The target was a bacterial HNH endonuclease family protein.

Target sequence: MILLHSYLYAGGDQNELFDNDIEIEHIFPKKWQDTNYDGWLYADAESYLERLGNKIPFEKKLNIQAGNGYFGVKKVKYSDSSVYEVKCLGNYYKNDWIKDDIEKREESMIDRLISFFKENL

Starting minibinder: MSLREIIEERGRELMDRYFDKMFEEAKAKGGDPEKLPGFLAVIKYERQLFEKAMERFVEEEEQ

The predicted pose of the binder on its target:
């Protein structure tokens, strides 16, 4: 069991994470001002950029290929990932990744860990 | 020691066990984990998530 959250999400080992150079991807991108960020207040964009719900482990090689832009374009490369949660983002039902998506993902991750704590503490 | 303190101590012990295992598995792959910046970034991410979830769990258990 290599990464607790990644293990819980996939329902199994994600040992392939050590076979690749991994980095932390910002799904709502660091260069958000250069993208289509419809309706965001500047302060919210800066605050949500670093939220845990906006960050995900992702292979460096694929991240370079995905680019630093719009989620709808990047998600094509997410589908190639060996990180199961990233692959699932590649099949996300819409092309926008906004404040509400970040909040929902963060809550889901926390709830998953709380369930694990209830079983093991 | 309070219930909060007991849960936090157990939670930190659980976290330390998993991170120690991650370090040992990285070492088994022939790397020095401390020289792999991506690996350290992932550990930092997982630790932040664990700590945030633990804070909420402890608050809920105290109610």
């Amino acid at each position: 069991m290599i990464l607790l959250h990644s293990y819980l999400y996939a329902g199994g080992d994600q040992n392939e994470l050590f076979d690749n150079d991994i980095e932390i991807e910002h799904i709502f991108p660091k260069k958000w001002q250069d993208t289509n960020y419809d309706g965001w207040l500047y302060a919210d964009a800066e605050s949500y950029l670093e939220r845990l719900g906006n960050k995900i482990p992702f292979e460096k090689k694929l991240n370079i290929q995905a680019g630093n832009g719009y989620f709808g374009v990047k998600k094509v490369k997410y589908s190639d990932s060996s990180v199961y949660e990233v692959k699932c983002l590649g099949n996300y039902y819409k092309n926008d990744w906004i404040k509400d998506d970040i909040e929902k993902r963060e809550e889901s991750m926390i709830d998953r860990l709380i369930s694990f704590f209830k079983e093991n503490l | 020691m309070s219930l909060r303190e007991i849960i936090e101590e157990r939670g930190r012990e659980l976290m330390d066990r998993y991170f120690d295992k991650m370090f040992e598995e990285a070492k088994a792959k022939g790397g020095d984990p401390e020289k792999l910046p991506g690996f350290l970034a992932v550990i930092k991410y997982e630790r932040q998530l664990f700590e945030k979830a633990m804070e909420r769990f402890v608050e809920e258990e105290e109610q």

All structures and binding effects described here were predicted by computation, and none was measured.

The first mutant put tyrosine in place of Phe57 in helix 2 of the starting binder, which served as the template. Computed binding stayed level. Either ring lay against target Ile114, Phe117, Lys118 and Leu121, so the hydroxyl seemed to add little, and it was not kept.

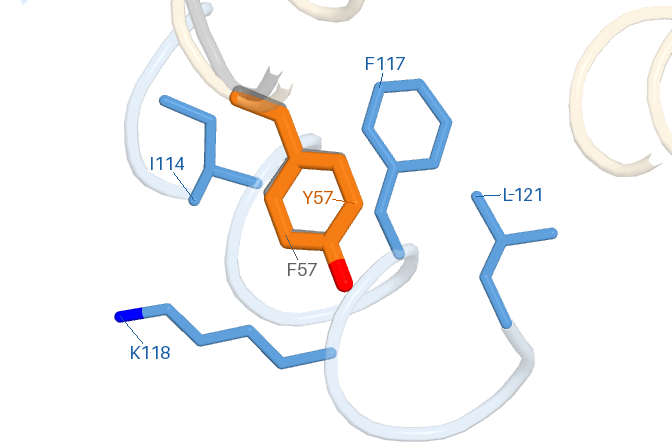
Tyrosine (new, orange) in place of binder Phe57 (old, gray), with target Ile114, Phe117, Lys118 and Leu121 in blue. Throughout, dashed lines are the polar contacts of just the one model drawn; some don't hold up in repeat predictions, and the text doesn't count them.

Leucine in place of Phe50 with histidine in place of Arg56 was predicted to be tolerated, without gain. Binder position 50 traded target Phe117 for Leu4 and Leu113, while His56 still met target Ile110 and Ile114 but lost the salt bridge to Glu107. New contacts, including a bridge from binder Glu60 to target Lys118, may have compensated. The template stayed.

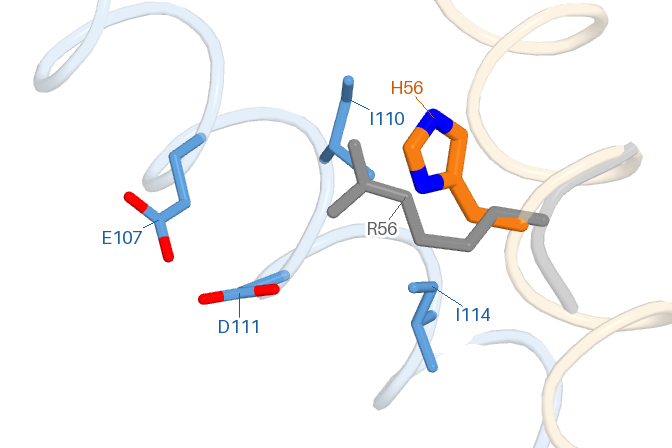
Histidine in place of binder Arg56, near target Glu107, Ile110 and Ile114.

Alanine in place of Leu49 left computed binding about the same and was not adopted. The leucine had reached target His5, Leu52, Met109 and Leu113, whereas the methyl group reached only Leu52. Binder Tyr45 picked up target Met109, perhaps offsetting some of the loss.

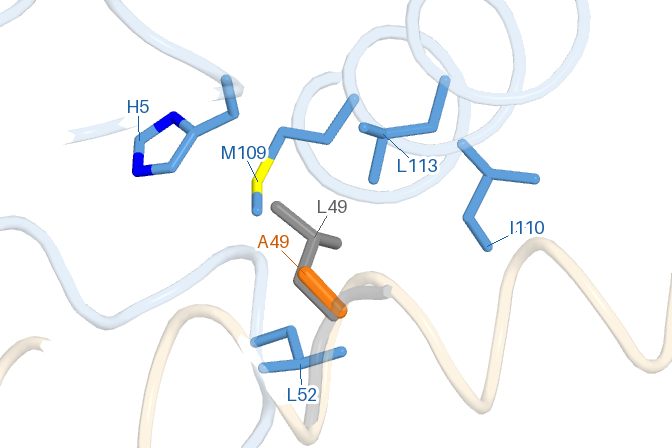
Alanine in place of binder Leu49, with target His5, Leu52, Met109 and Leu113.

Aspartate in place of Gly38 and serine in place of Tyr45 were predicted to weaken binding greatly, and were discarded. The tyrosine had rested on target Ile24, Leu52, Lys55 and Pro57 and hydrogen-bonded to the Lys55 backbone; serine retained only Leu52. Binder Asp38 merely grazed target Ile24, and other helix 2 contacts fell away. Either replacement could have been responsible.

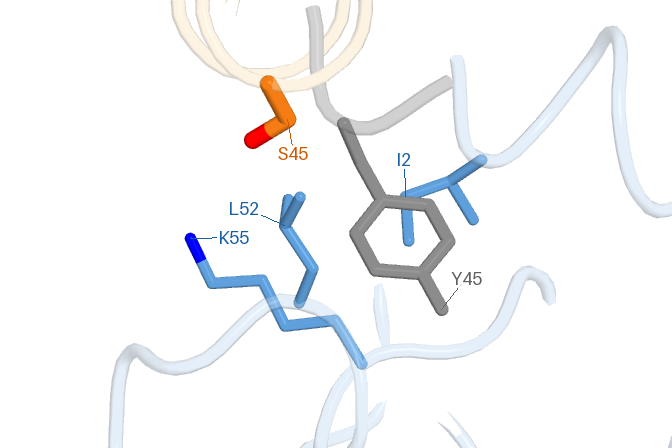
Serine in place of binder Tyr45, with the old binder overlaid on the new pose beside target Ile2, Leu52 and Lys55.

The next mutant carried lysine in place of Glu25, alanine in place of Leu49, valine in place of Ala53 and aspartate in place of Glu60. It badly underperformed the template in silico and was dropped. No reliable pose emerged to explain why. Ala49 had been tolerated alone, so one possibility was that the branched valine crowded the spot where binder Ala53 nestled against target Ile110, Leu113 and Phe117.

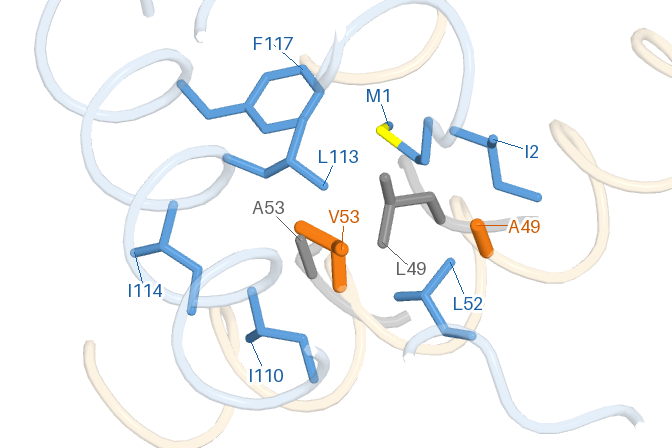
Valine in place of binder Ala53 and alanine in place of Leu49, with target Leu52, Ile110, Leu113 and Phe117.

Phenylalanine in place of Glu46 was predicted to be neutral, leaving the template unchanged. The glutamate had leaned on target Leu3 and the ring met target Pro57 instead, apparently an even exchange.

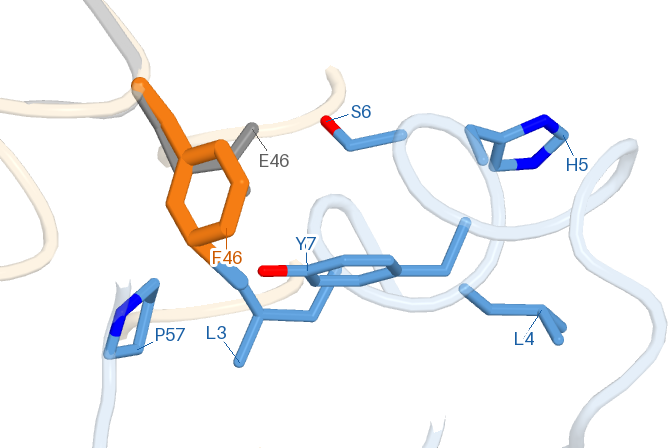
Phenylalanine in place of binder Glu46, near target Leu3, His5 and Pro57.

With phenylalanine in place of Tyr18, methionine in place of Ala26, glutamine in place of Glu46 and isoleucine in place of Phe57, computed binding went down sharply. Binder position 18 lost target Phe116, and position 57 lost target Phe117 and Leu121. Binder Met26 kept the contact with target Phe18, and Gln46 added hydrogen bonds to the target backbone at Ile2 and Leu4. Thinner packing along the target's C-terminal helix was a plausible cause, and the set was rejected.

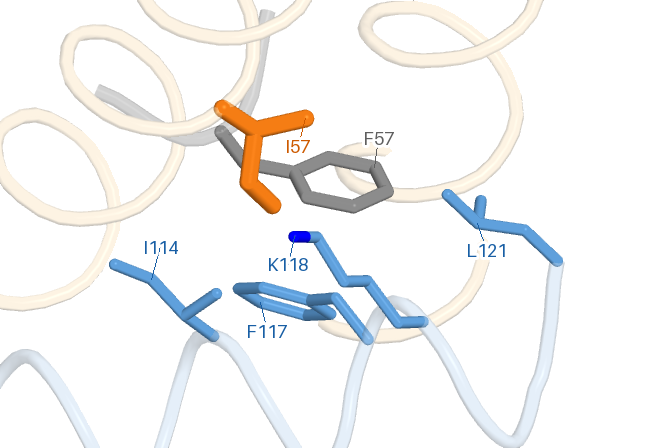
Isoleucine in place of binder Phe57, with target Ile114, Phe117, Lys118 and Leu121.

Isoleucine in place of Tyr18, alanine in place of Gly38, tyrosine in place of Phe39 and histidine in place of Arg56 were together predicted to be very damaging. The complex could not be modelled with confidence, so the cause stayed unresolved. In the template, which was retained, positions 38 and 39 only brushed the target near Ile22.

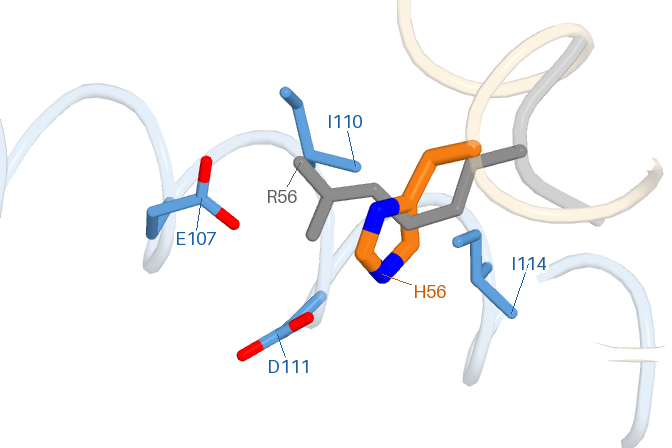
Histidine in place of binder Arg56, with target Glu107, Ile110, Asp111 and Ile114.

Another mutant combined phenylalanine in place of Tyr18, serine in place of Glu46, alanine in place of Leu49 and leucine in place of Lys52. It roughly matched the template in silico and was not kept. The lysine's salt bridge to target Glu106 vanished, but so did its proximity to the like-charged target Arg51. Binder Ser46 hydrogen-bonded to target Tyr9, and binder Tyr45 spread onto target Tyr9, Ile56 and Met109, possibly balancing the packing lost at position 49.

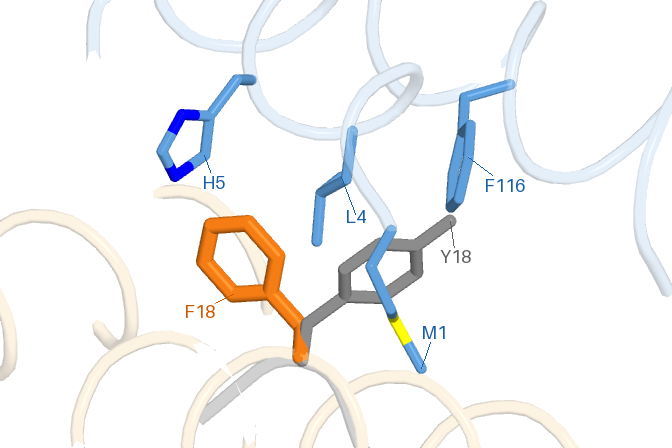
Phenylalanine in place of binder Tyr18, with target Met1, Leu4, His5 and Phe116.

Aspartate in place of Arg10, arginine in place of Leu14, aspartate in place of Glu46 and lysine in place of Ala53 were predicted to weaken binding severely, and were abandoned. There was no trustworthy pose. Binder Leu14 had touched target Phe116 and Ala53 had also faced nonpolar side chains, so the cost of burying charges there was a reasonable suspect.

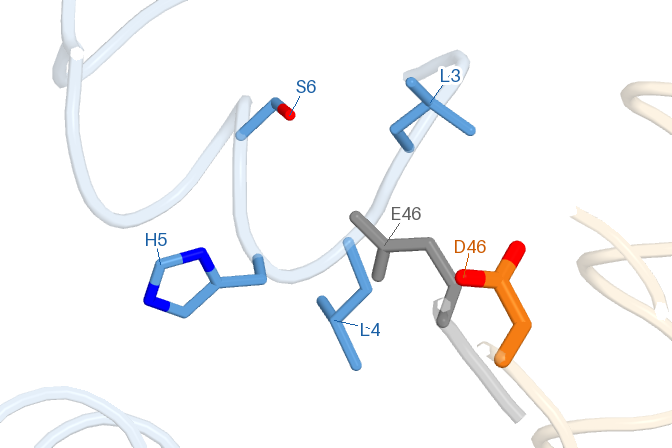
Aspartate in place of binder Glu46, overlaid on the earlier pose near target Leu3, Leu4, His5 and Ser6.

Tyrosine in place of Glu46 with valine in place of Leu49 lowered computed binding, so the template stood. Tyr46 left target Leu3 for Met1, His5, Leu8 and Pro57, with a hydrogen bond to His5, while Val49 gave up target His5 and Leu113. Alanine had shed those same contacts harmlessly, so the contacts did not readily explain the decline.

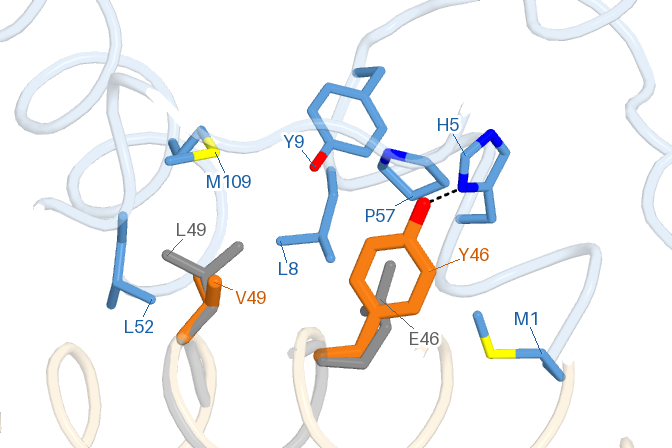
Tyrosine in place of binder Glu46 and valine in place of Leu49, with target His5, Leu8, Leu52, Pro57 and Met109.

Phenylalanine in place of Tyr45 was predicted to be tolerated, but brought no advantage and was not carried forward. The ring kept the tyrosine's packing partners and added target Met109, while the hydrogen bond to the target's Lys55 backbone disappeared. That bond therefore seemed dispensable.

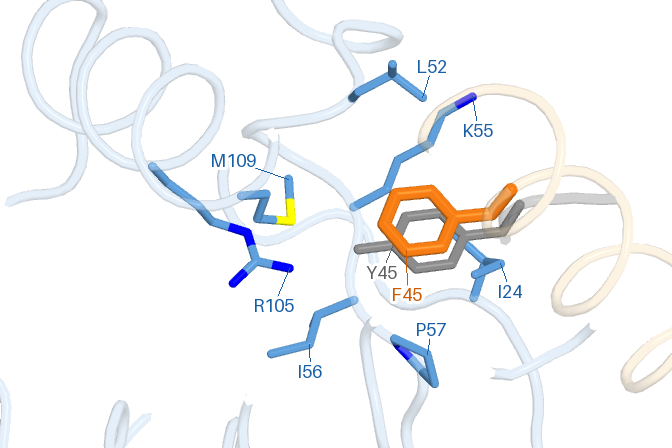
Phenylalanine in place of binder Tyr45, among target Ile24, Leu52, Lys55, Pro57 and Met109.

A mutant with isoleucine in place of Tyr18 and leucine in place of Met54 outperformed the template in silico and became the new template. Ile18, in helix 1, kept target Leu4 and Phe116 but not Met1; Leu54, in helix 2, kept target Phe117 but not Leu121. These losses did not account for the gain, although compact aliphatic side chains may have fitted the target's rings more comfortably. Neither replacement was tested alone.

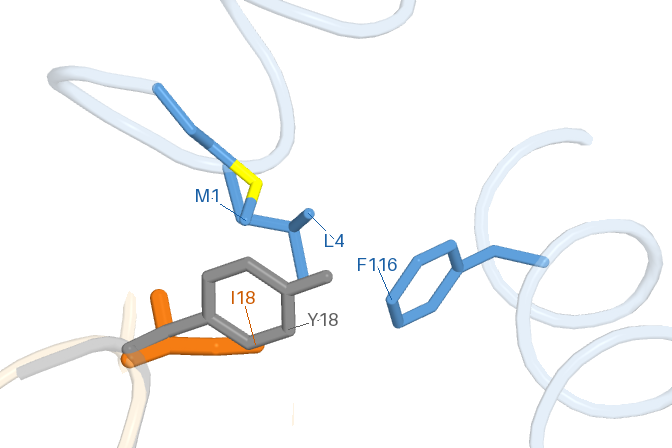
Isoleucine in place of binder Tyr18, with target Met1, Leu4 and Phe116.

On that template, leucine in place of Ile7, glutamate in place of Lys21, asparagine in place of Gly38 and arginine in place of Glu46 were predicted to be advantageous, and all were kept. Where glycine had hardly reached the target, Asn38 hydrogen-bonded to target Asp21 and lay against Glu23. Binder Leu7 and Glu21 made only glancing contact, and Arg46 gave up target Leu3 and a hydrogen bond to the His5 backbone. The new amide may have suited the acidic patch, but its share could not be separated.

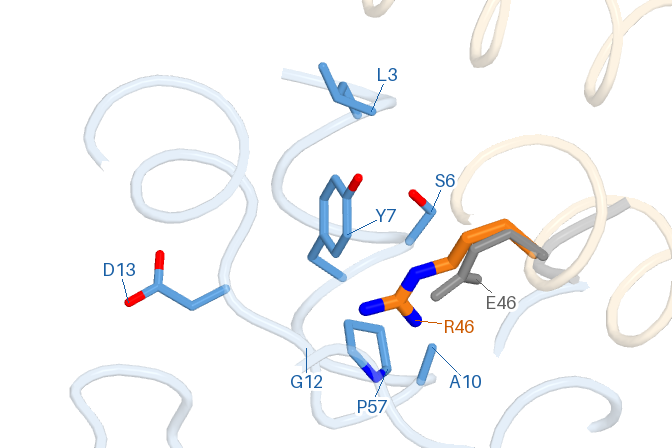
Arginine in place of binder Glu46, with target Leu3, Tyr7, Asp13 and Pro57.

Arginine in place of Glu21 and tyrosine in place of Phe50 made no appreciable difference to computed binding, and neither was retained. Binder position 21 lost a faint contact with target Met1, while Tyr50 kept target Leu113 and added Leu4. The charge at so peripheral a position as 21 appeared to matter little.

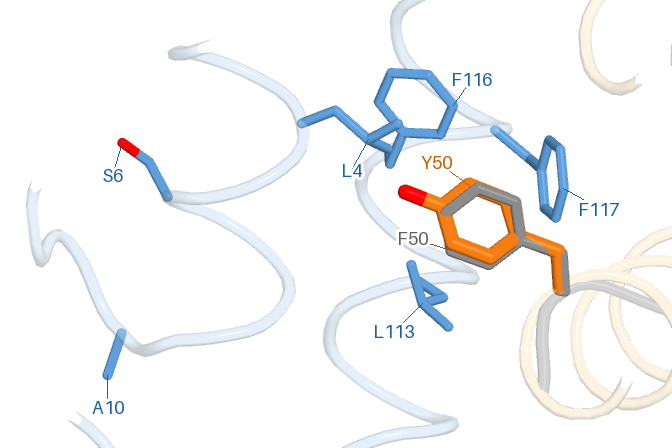
Tyrosine in place of binder Phe50, near target Leu4, Leu113, Phe116 and Phe117.

With valine in place of Leu14, leucine in place of Met15, arginine in place of Ile18 and valine in place of Leu54, computed binding fell steeply, and the template was kept. No dependable pose was found. The original side chains had together covered target Phe116, Phe117 and Leu121, so shorter residues and a new charge may have spoiled that hydrophobic cluster.

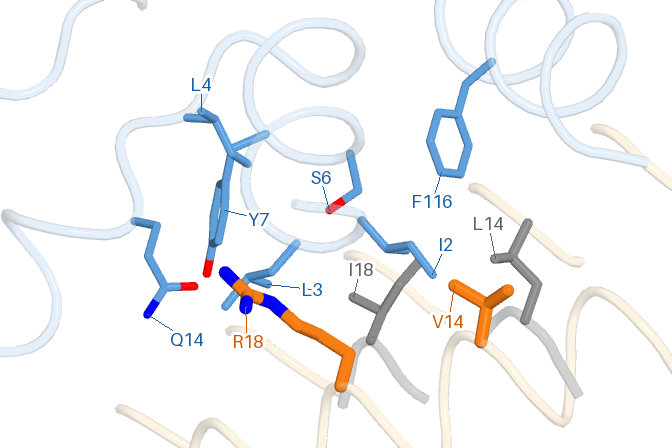
Arginine in place of binder Ile18 and valine in place of Leu14, overlaid on the earlier pose near target Ile2, Leu4 and Phe116.

Aspartate in place of Tyr45 was predicted to strengthen binding and was adopted. It surrendered the ring's packing against target Ile24 and Pro57 and the hydrogen bonds to target Arg105 and the Lys55 backbone, but kept target Leu52 and formed a salt bridge with Lys55. Binder Phe39 and Ile43 gained target Ile22 and Phe18, respectively, though Asn38 lost its hydrogen bond. The charge pair, which serine could not have offered, and the fresh packing probably outweighed the missing ring.

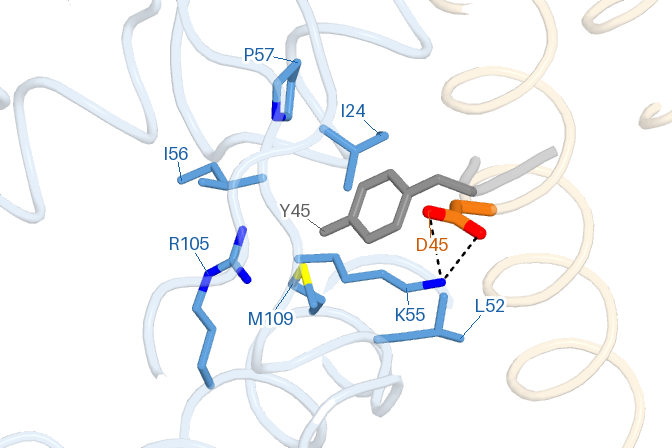
Aspartate in place of binder Tyr45, with target Ile24, Leu52, Lys55, Pro57 and Arg105.

This mutant was the best overall, far outperforming the starting design in silico with a confidently modelled interface. It carried Leu7, Ile18, Glu21, Asn38, Asp45, Arg46 and Leu54.

Final sequence: MSLREILEERGRELMDRIFDEMFEEAKAKGGDPEKLPNFLAVIKDRRQLFEKALERFVEEEEQ

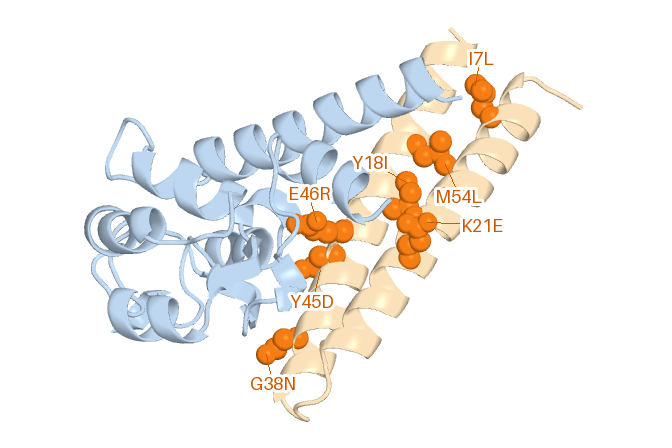
The whole final complex, with the target pale blue, the binder pale orange and side chains that differ from the start as orange spheres.

The predictions favored hydrophobic cover for the target's C-terminal helix, from Met109 to Leu121. Binder Leu14, Met15 and Ile18 supplied it from helix 1, and Leu49, Phe50, a small Ala53, Leu54 and an aromatic residue at 57 from helix 2. Binder Met22, Ala26, Phe39, Val42 and Ile43 formed a second nonpolar cluster around target Phe18.

Around these patches, the models favored complementary charges, most clearly binder Asp45 opposite target Lys55. In the final model, binder Lys29, Glu34, Arg46, Lys52 and Arg56 also paired with target Asp19, Lys60, Glu85, Glu106 and Glu107, respectively. The predictions argued against charge at binder positions 14, 18 and 53, extra bulk at 53 and loss of the ring at 57, although each of those warnings came from mutants with several replacements.